Editing a nanobody against a DUF4440 domain-containing protein

The target is a DUF4440 domain-containing protein from Actinomycetes, possibly a single domain of it. The site considered here spans a helix, several strands and neighbouring loops.

Target sequence: MTFTPSDEDITSVLDWFARWDALCAERDLEALADMAMFPVNAVTDGSAESWDRERFLRDFGAALGDGGLELRSTRSPLFLSADLVFVVTDAEFGSGAEAGSMRYGDLLVRKDGRWLYQTMAQGGW

Starting nanobody: QVQLVESGGGLVQAGGTLKLSCAASGSTFRFFNMAWYRQAPGKQRELVASISNDGTTYYADSVKGRFTISKDNAENTLYLRMNSLKPEDTAVYYCKALGFKPFSPHEYWGQGTQVTVSS

Here is the predicted structure of the unmutated complex.
């Protein structure tokens, strides 16, 4: 039997990402780290690592830098259970002939009523 | 960090051919959306051609049919083959990569290579 999320379950995940995106735009790394469950898994093509908080602050922080393009993201939650959700993000950036898109995944775990970032899955790092 | 190094520019007579190369560092090249831009003196930098990570290409009208963009993921190299060159193609040509670090796109630019087409 598969778990069927309620509208409230779905909204809680989307609200979590709205806050996550806002904190990324503000580059508030400590607040982002407070939304994560450590160790965080970083998974890419042919590689998987576990990051502690210090590494997350350093390496995720470096990735946010000043030069990023603004993303227009659509999130598709795929609940694996009531407290475990895999979220696919389809993001668009740029306009006209320079427009592009990317896709990545995130695993969130709900603990004590709060969603926490546990796995980042993205090709190409 | 990603580094992009262009080569293959030079002086060529109108009607000639050049092949530009852009060597990229790092193991993530196959995921980059890549582009060539150019900037003539006194003009704004303009997009010449692009190739997305799925192979979809775009060409500016001024170069369509004359230029071909391609990428070699095994060699981490982007190419621009320029045929039937005209004096108005004279410019510094820049390689651009759009890479993806965790959850954010980043732009990377090369230093440029000069192409001069004489009449």
């Amino acid at each position: 039997m598969t778990f069927t999320p309620s509208d409230e379950d779905i909204t809680s995940v989307l609200d979590w990402f709205a806050r996550w995106d806002a904190l990324c735009a503000e580059r508030d790394l400590e607040a982002l780290a407070d939304m994560a469950m450590f160790p965080v898994n970083a998974v890419t093509d042919g590689s998987a690592e576990s990051w502690d908080r210090e590494r997350f602050l350093r390496d995720f922080g470096a990735a946010l830098g000043d030069g990023g393009l603004e993303l227009r993201s659509t999130r598709s939650p795929l609940f694996l259970s009531a407290d475990l959700v895999f979220v696919v993000t389809d993001a668009e950036f740029g306009s006209g002939a320079e427009a592009g898109s990317m896709r990545y995944g995130d695993l969130l775990v709900r603990k004590d009523g709060r969603w926490l970032y546990q796995t980042m899955a993205q090709g190409g790092w | 960090q990603v580094q992009l190094v262009e080569s293959g520019g030079g002086l060529v007579q109108a009607g000639g051919t050049l092949k530009l190369s852009c060597a990229a560092s790092g193991s993530t090249f196959r995921f980059f959306n890549m582009a060539w831009y150019r900037q003539a003196p006194g003009k704004q930098r303009e997009l010449v051609a692009s190739i997305s990570n799925d192979g979809t290409t775009y060409y500016a009208d001024s170069v369509k049919g004359r230029f071909t963009i391609s990428k070699d993921n095994a060699e981490n190299t982007l190419y621009l083959r320029m045929n039937s060159l005209k004096p108005e193609d004279t410019a510094v040509y820049y390689c651009k990569a759009l890479g993806f670090k965790p959850f954010s796109p980043h732009e990377y630019w090369g230093q440029g290579t000069q192409v001069t087409v004489s009449s």

All structures and outcomes here are computed predictions, and none rests on an experiment. Numbering runs sequentially along each chain, not by an antibody scheme. Residues belong to the nanobody unless marked as the target's. Each mutant is made from, and compared with, the best design so far, called the incumbent.

Problem: The starting design has no reliable placement on the target, so its contacts are unknown. What follows from changing phenylalanine 31 to glycine in the CDR1 loop and phenylalanine 100 to leucine in CDR3?

Solution: The pair is predicted to be damaging, and the start remains the incumbent. Placement is still uncertain, so contacts offer no explanation.

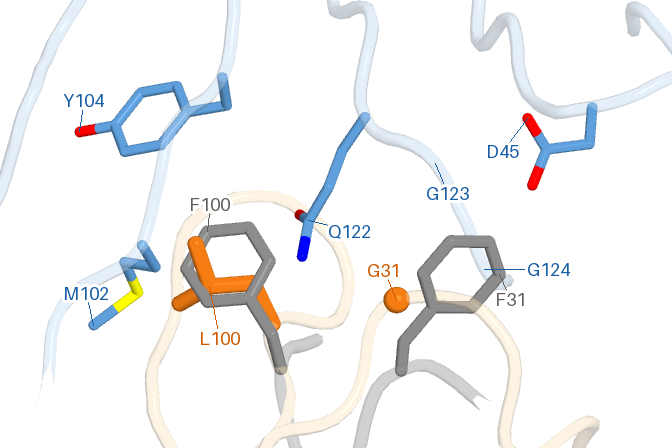
Phenylalanine 100 to leucine and phenylalanine 31 to glycine, with old side chains gray, new ones orange, and target residues including Met102 and Gly124 blue. Each close-up shows one of several predicted models, with close polar atoms joined by dashes; the text counts only contacts that most of the models share.

Problem: Still without known contacts, CDR3 changes leucine 98 to serine, phenylalanine 100 to methionine and lysine 101 to tyrosine. How does this mutant fare?

Solution: Predicted affinity is lower, and the edits are dropped. No dependable complex emerges to show why.

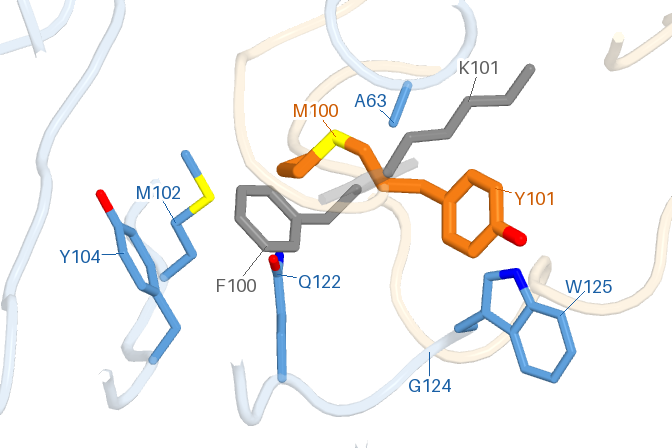
Phenylalanine 100 to methionine and lysine 101 to tyrosine, with target Ala63, Met102 and Trp125.

Problem: In the same unplaced CDR3, what comes of phenylalanine 100 to tryptophan with proline 105 to leucine?

Solution: The modelled interaction gets stronger, and this mutant becomes the incumbent. Trp100 lies against target Met102, Tyr104 and Gln122, while Leu105 meets target Phe93. The added hydrophobic surface probably anchors the loop, though neither edit can be credited alone.

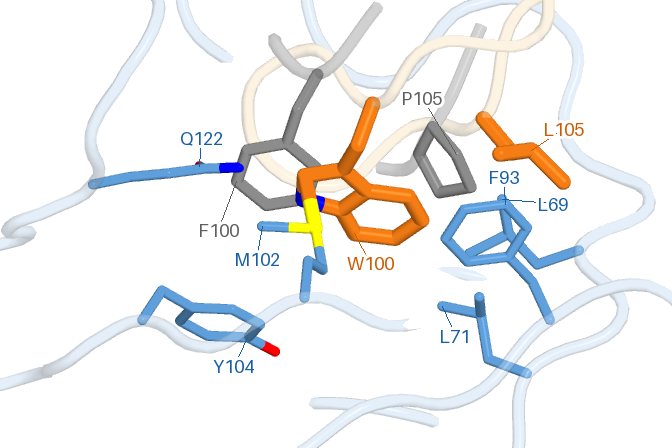
Phenylalanine 100 to tryptophan and proline 105 to leucine, with target Phe93, Met102 and Tyr104.

Problem: Phe29 has no steady partner, Leu98 touches target Phe93, and Trp100 sits as just described. What about phenylalanine 29 to glycine, leucine 98 to arginine and tryptophan 100 to phenylalanine?

Solution: The set is predicted to be tolerated, without displacing the incumbent. The nanobody shifts, Arg98 forms a salt bridge with target Glu98, and Phe100 meets target Phe93, Met102 and Gln122. New polar contacts may offset the smaller ring.

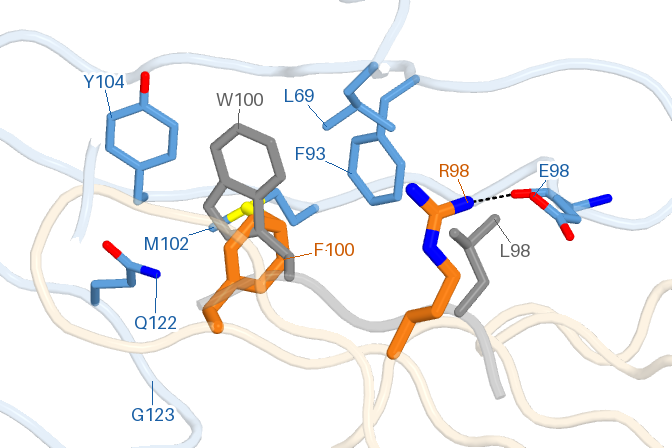
Tryptophan 100 to phenylalanine and leucine 98 to arginine, with target Phe93, Glu98 and Met102.

Problem: Trp100 rests by target Met102, and Phe103 against target Phe60, Tyr104, Tyr117 and Met120. What do tryptophan 100 to serine and phenylalanine 103 to asparagine do?

Solution: They are expected to hurt and are discarded. The nanobody loses its defined placement, plausibly because small polar groups cannot cover this largely hydrophobic surface.

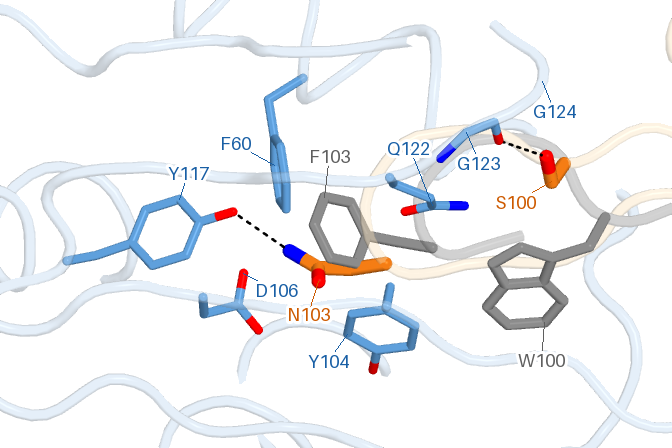
Phenylalanine 103 to asparagine and tryptophan 100 to serine, with target Phe60, Tyr104 and Tyr117.

Problem: Ala35 in CDR1 grazes target Glu98; in CDR2, Ser50 grazes target Ala97 and Tyr58 rests on it. How do alanine 35 to serine, serine 50 to glycine and tyrosine 58 to phenylalanine fare?

Solution: Predicted affinity is about unchanged, and the incumbent stays. Ser35 hydrogen-bonds to target Glu98, Gly50 has no steady partner, and Phe58 still meets target Ala97, suggesting that the tyrosine hydroxyl is dispensable.

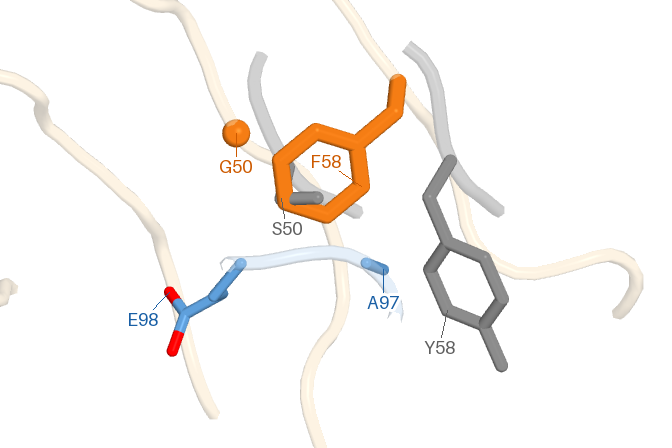
Tyrosine 58 to phenylalanine and serine 50 to glycine, with target Ala97 and Glu98.

Problem: Ser50 brushes target Ala97, Asn53 in CDR2 lacks a steady contact, and Trp100 covers target Met102, Tyr104 and Gln122. What follows serine 50 to aspartate, asparagine 53 to serine and tryptophan 100 to valine?

Solution: The modelled interaction gets much weaker, so none is kept. Placement becomes unreliable. Every non-aromatic residue tried at 100 has accompanied a setback, suggesting that a ring matters there.

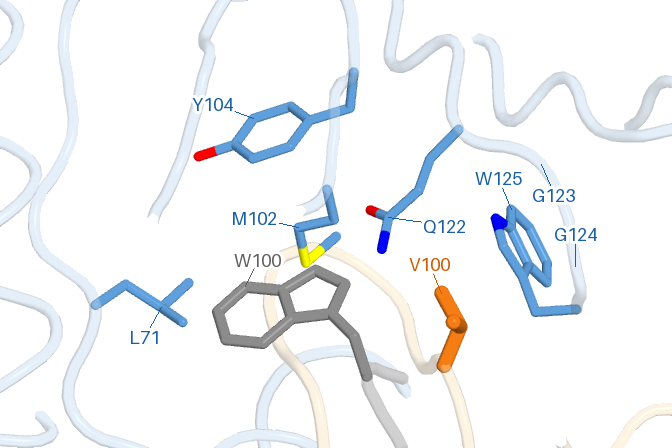
Tryptophan 100 to valine, with target Met102, Tyr104 and Gln122.

Problem: Phe29 lacks a steady partner, Leu98 touches target Phe93, and Ser104 in CDR3 skims target Ala63 and Leu64. What about phenylalanine 29 to serine, leucine 98 to valine and serine 104 to isoleucine?

Solution: Predicted affinity is much higher, and all three enter the incumbent. Ile104 nestles against target Phe60, Leu64 and Gly68, Val98 meets target Leu69 and Phe93, and Ser29 brushes target Gly124. The nanobody's Phe32 and Asn33 also settle onto target Phe93. Covering the helix's hydrophobic face with isoleucine is a likely contributor, though its effect is not isolated.

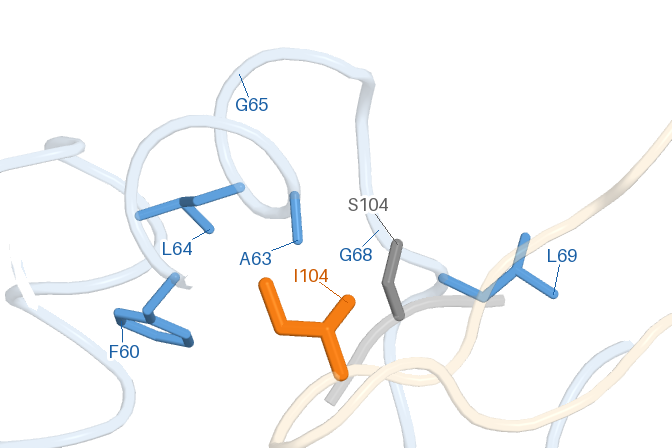
Serine 104 to isoleucine, with target Phe60, Leu64 and Gly68.

Problem: In CDR3, Lys96 grazes target Glu98, Pro102 touches target Trp51 and Trp125, and Phe103 sits among target Val40, Ala42, Trp51, Phe60, Tyr117 and Met120. What do lysine 96 to glutamate, proline 102 to alanine and phenylalanine 103 to methionine do?

Solution: They are predicted to be very damaging and are dropped. Ala102 makes only glancing contacts, and Met103 keeps just target Phe60, Tyr117 and Met120. The pocket is probably underfilled, and Glu96 may be repelled by target Glu98.

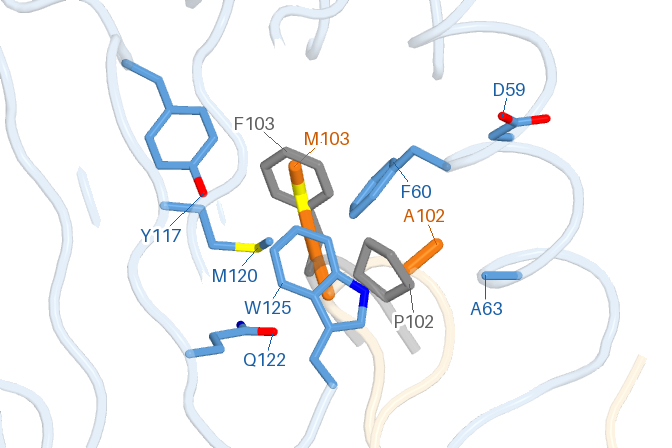
Phenylalanine 103 to methionine and proline 102 to alanine, with target Phe60, Tyr117 and Trp125.

Problem: Tyr58 touches target Ala97, and Ile104 touches target Phe60, Leu64 and Gly68. How do tyrosine 58 to threonine and isoleucine 104 to phenylalanine fare?

Solution: The modelled interaction gets weaker, and the incumbent holds. Thr58 retains its partner, and Phe104 reaches target Cys24, Phe60, Ala63 and Leu64. However, Pro102 leaves target Trp51 and Asn33 leaves target Glu98, so the bulkier ring may unseat other residues.

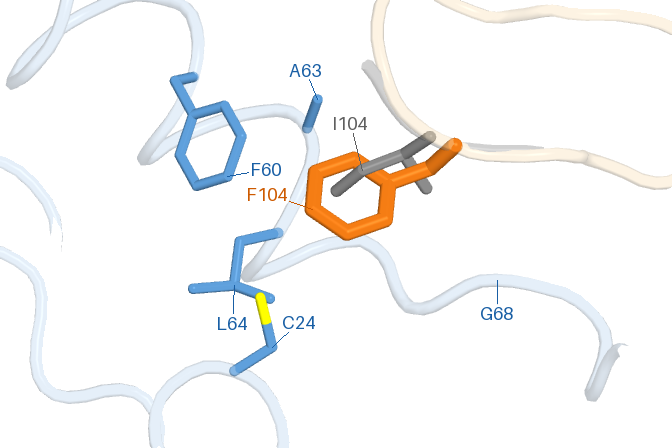
Isoleucine 104 to phenylalanine, with target Cys24, Phe60 and Leu64.

Problem: Phe32 in CDR1 spans target Phe93 and Met102, while Pro102 meets target Trp51 and Trp125. What comes of phenylalanine 32 to valine and proline 102 to leucine?

Solution: The pair is expected to hurt badly and is set aside. Val32 loses target Met102, although Leu102 keeps both tryptophans and adds target Ala63. Asn33 loses its hydrogen bonds to the target backbone. Shorter reach at 32 or the loss of proline's rigidity could be responsible.

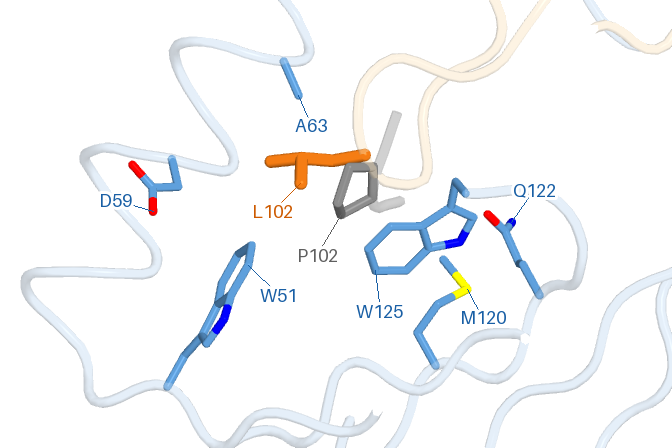
Proline 102 to leucine, with target Trp51, Ala63 and Trp125.

Problem: Phe32 and Ile104 sit as before, and Phe103 fills its pocket while its backbone hydrogen-bonds to target Gln122. What about phenylalanine 32 to isoleucine, phenylalanine 103 to tyrosine and isoleucine 104 to histidine?

Solution: Predicted affinity is far lower, leaving the incumbent in place. Tyr103 hydrogen-bonds to target Trp20 but abandons most of the original pocket. His104 bonds to the backbone of target Leu64 while losing target Phe60, and Ile32 misses target Met102. The new bonds apparently cannot repay the lost packing.

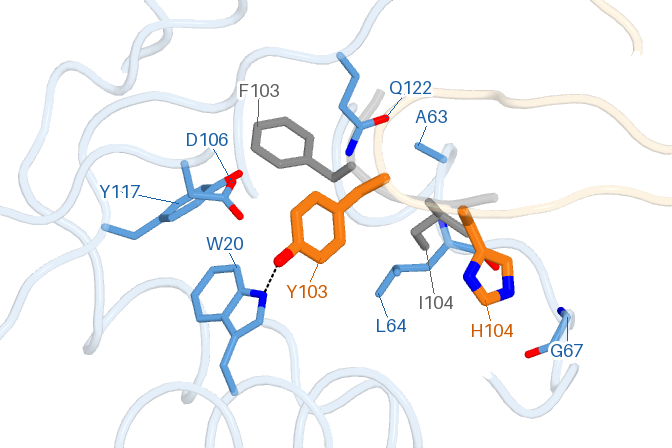
Phenylalanine 103 to tyrosine and isoleucine 104 to histidine, with target Trp20, Leu64 and Gln122.

Problem: Ser29 skims target Gly124, Phe32 spans target Phe93 and Met102, and His106 in CDR3 touches target Asp66. What follows serine 29 to isoleucine, phenylalanine 32 to methionine and histidine 106 to tyrosine?

Solution: A much weaker modelled interaction rules this mutant out. Tyr106 adds target Gly67, but Ile29 and Met32 hold no steady contact. Each replacement of Phe32 has lost target Met102, hinting that its ring matters, although other edits always came along.

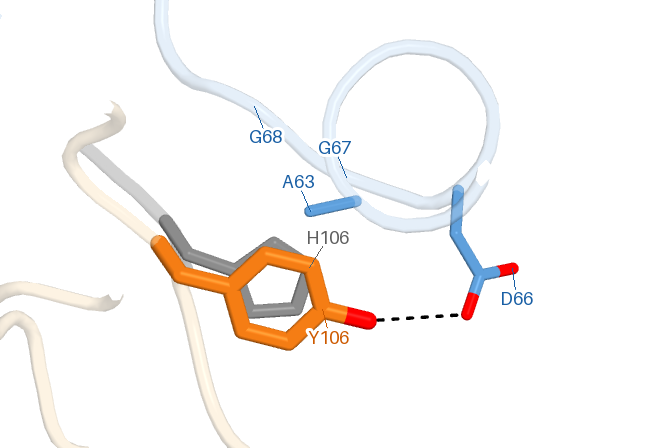
Histidine 106 to tyrosine, with target Asp66 and Gly67.

Problem: Asn33 in CDR1 touches target Phe93 and Glu98 and hydrogen-bonds to the backbone of target Ala97 and Ala99. Lys96 grazes target Glu98. What do asparagine 33 to leucine and lysine 96 to arginine do?

Solution: The pair is predicted to be advantageous and joins the incumbent. Leu33 gives up the hydrogen bonds but keeps target Phe93 and Glu98, while Arg96 only brushes target Leu69 and Glu98. Framework Tyr37 and Leu47 now press against target Glu98. Leucine may suit the neighbouring aromatic ring better than an amide does, but the edits are not tested separately.

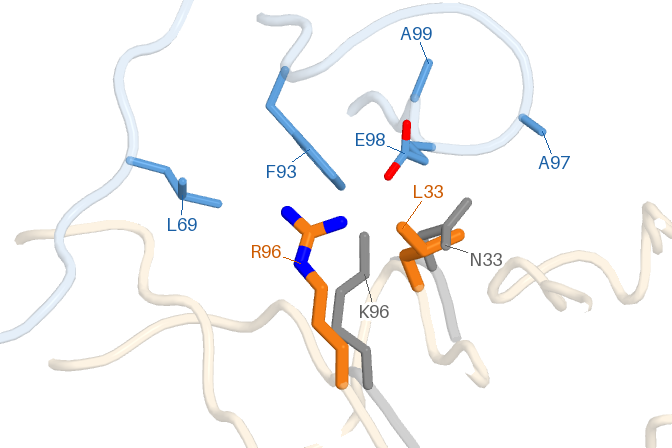
Asparagine 33 to leucine and lysine 96 to arginine, with target Leu69, Phe93 and Glu98.

Problem: Pro102 meets target Trp51 and Trp125, and Leu105 touches target Leu69, Leu71, Phe93 and Met102. Leu105 and Glu107 also form backbone hydrogen bonds with target Leu69 and Gly67, respectively. How do proline 102 to leucine, leucine 105 to arginine and glutamate 107 to aspartate fare?

Solution: They are expected to hurt severely and are rejected. The nanobody shifts, Leu102 leaves target Trp51, Arg105 contacts only target Gly68, and Asp107 disengages. A charged side chain is probably a poor match for the hydrophobic patch that Leu105 covers.

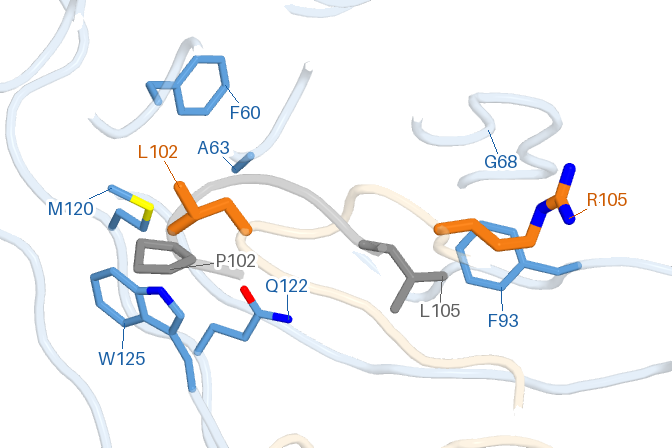
Proline 102 to leucine and leucine 105 to arginine, with target Phe60, Gly68 and Phe93.

Problem: Ser29 brushes target Gly124 and Trp125, and Leu33 lies against target Phe93 and Glu98. What about serine 29 to valine with leucine 33 to valine?

Solution: Predicted affinity is much lower, so the incumbent stands. Val29 has no steady partner and Val33 keeps only target Phe93. Phe32 loses its packing, and Arg30 its backbone bond to target Gly124. Valine branches close to the backbone, which may distort CDR1.

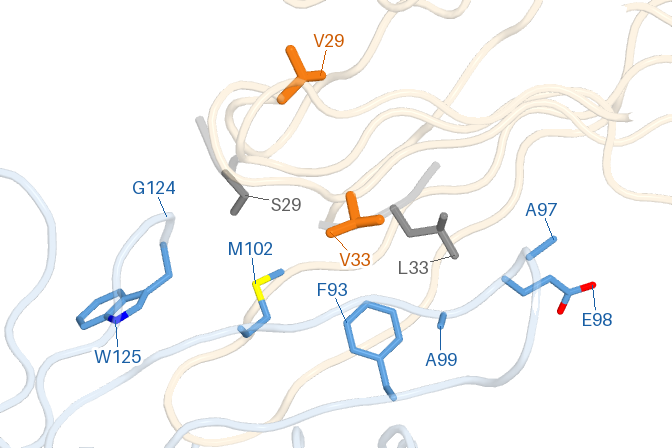
Leucine 33 to valine and serine 29 to valine, with target Phe93, Glu98 and Gly124.

Problem: Phe103 occupies its pocket, now including target Phe56, while Glu107 touches target Leu69 and bonds to target Gly67. What comes of phenylalanine 103 to lysine and glutamate 107 to aspartate?

Solution: The modelled interaction gets weaker, and neither edit is kept. Lys103 forms a salt bridge with target Asp106 but loses target Val40, Ala42, Trp51 and Phe56. Asp107 loses the backbone bond. The charge pair seems insufficient compensation.

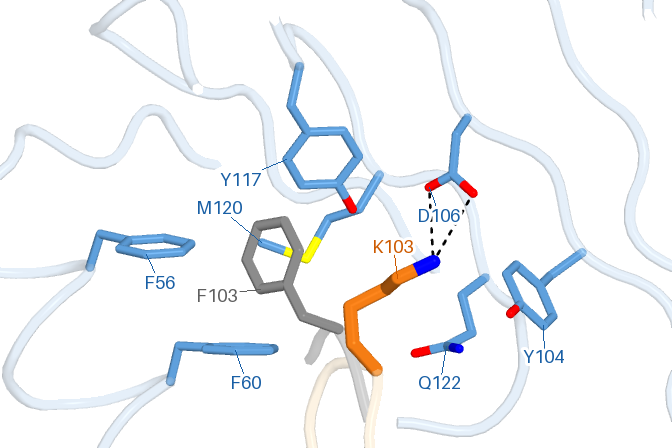
Phenylalanine 103 to lysine, with target Phe60, Asp106 and Tyr117.

Problem: Ser50 now hydrogen-bonds to the backbone of target Ala97, and Glu107 lies along target Gly67 and Leu69. What follows serine 50 to tyrosine and glutamate 107 to tryptophan?

Solution: This mutant is predicted to be very damaging and is discarded. It has no reliable placement, so crowding by the large rings is only a guess.

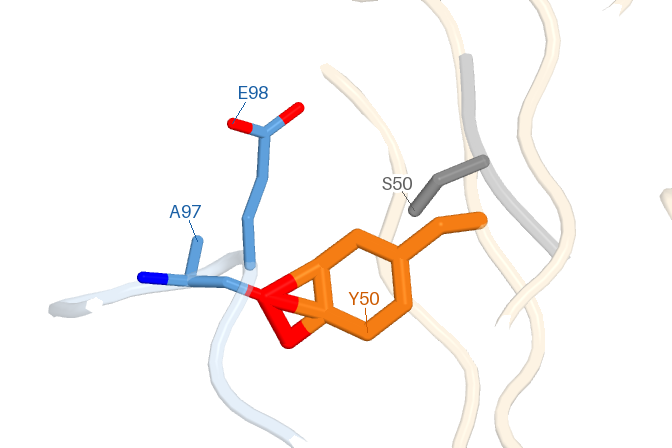
Serine 50 to tyrosine, with target Ala97 and Glu98.

The best design overall carries Ser29, Leu33, Arg96, Val98, Trp100, Ile104 and Leu105. Its predicted affinity is far higher than the start's, and its interface is modelled with confidence.

Final nanobody: QVQLVESGGGLVQAGGTLKLSCAASGSTSRFFLMAWYRQAPGKQRELVASISNDGTTYYADSVKGRFTISKDNAENTLYLRMNSLKPEDTAVYYCRAVGWKPFILHEYWGQGTQVTVSS

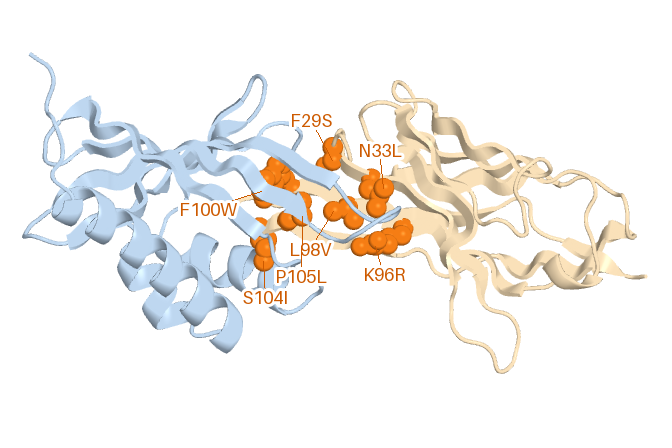
The whole final complex, with the target pale blue, the nanobody pale orange and side chains that differ from the start as orange spheres.

The predictions favor a hydrophobic CDR3 as the core of the interface, though the grouped edits make each preference an inference. Position 100 suits an aromatic ring against target Met102 and Gln122, and 102 suits proline beside target Trp51 and Trp125. Phenylalanine at 103 fills the pocket around target Phe60, Tyr117 and Met120. Aliphatic side chains complete the core, with Ile104 on the helix and Val98 and Leu105 against target Leu69 and Phe93.

Around this core, the predictions favor Phe32 and Leu33 over target Phe93, small residues at 29 and 50, and preserved backbone hydrogen bonds from 30, 105 and 107. They argue against non-aromatic residues at 100, polar or charged groups at 103 to 105, a larger ring at 104, and trading the core's packing for an extra hydrogen bond or salt bridge.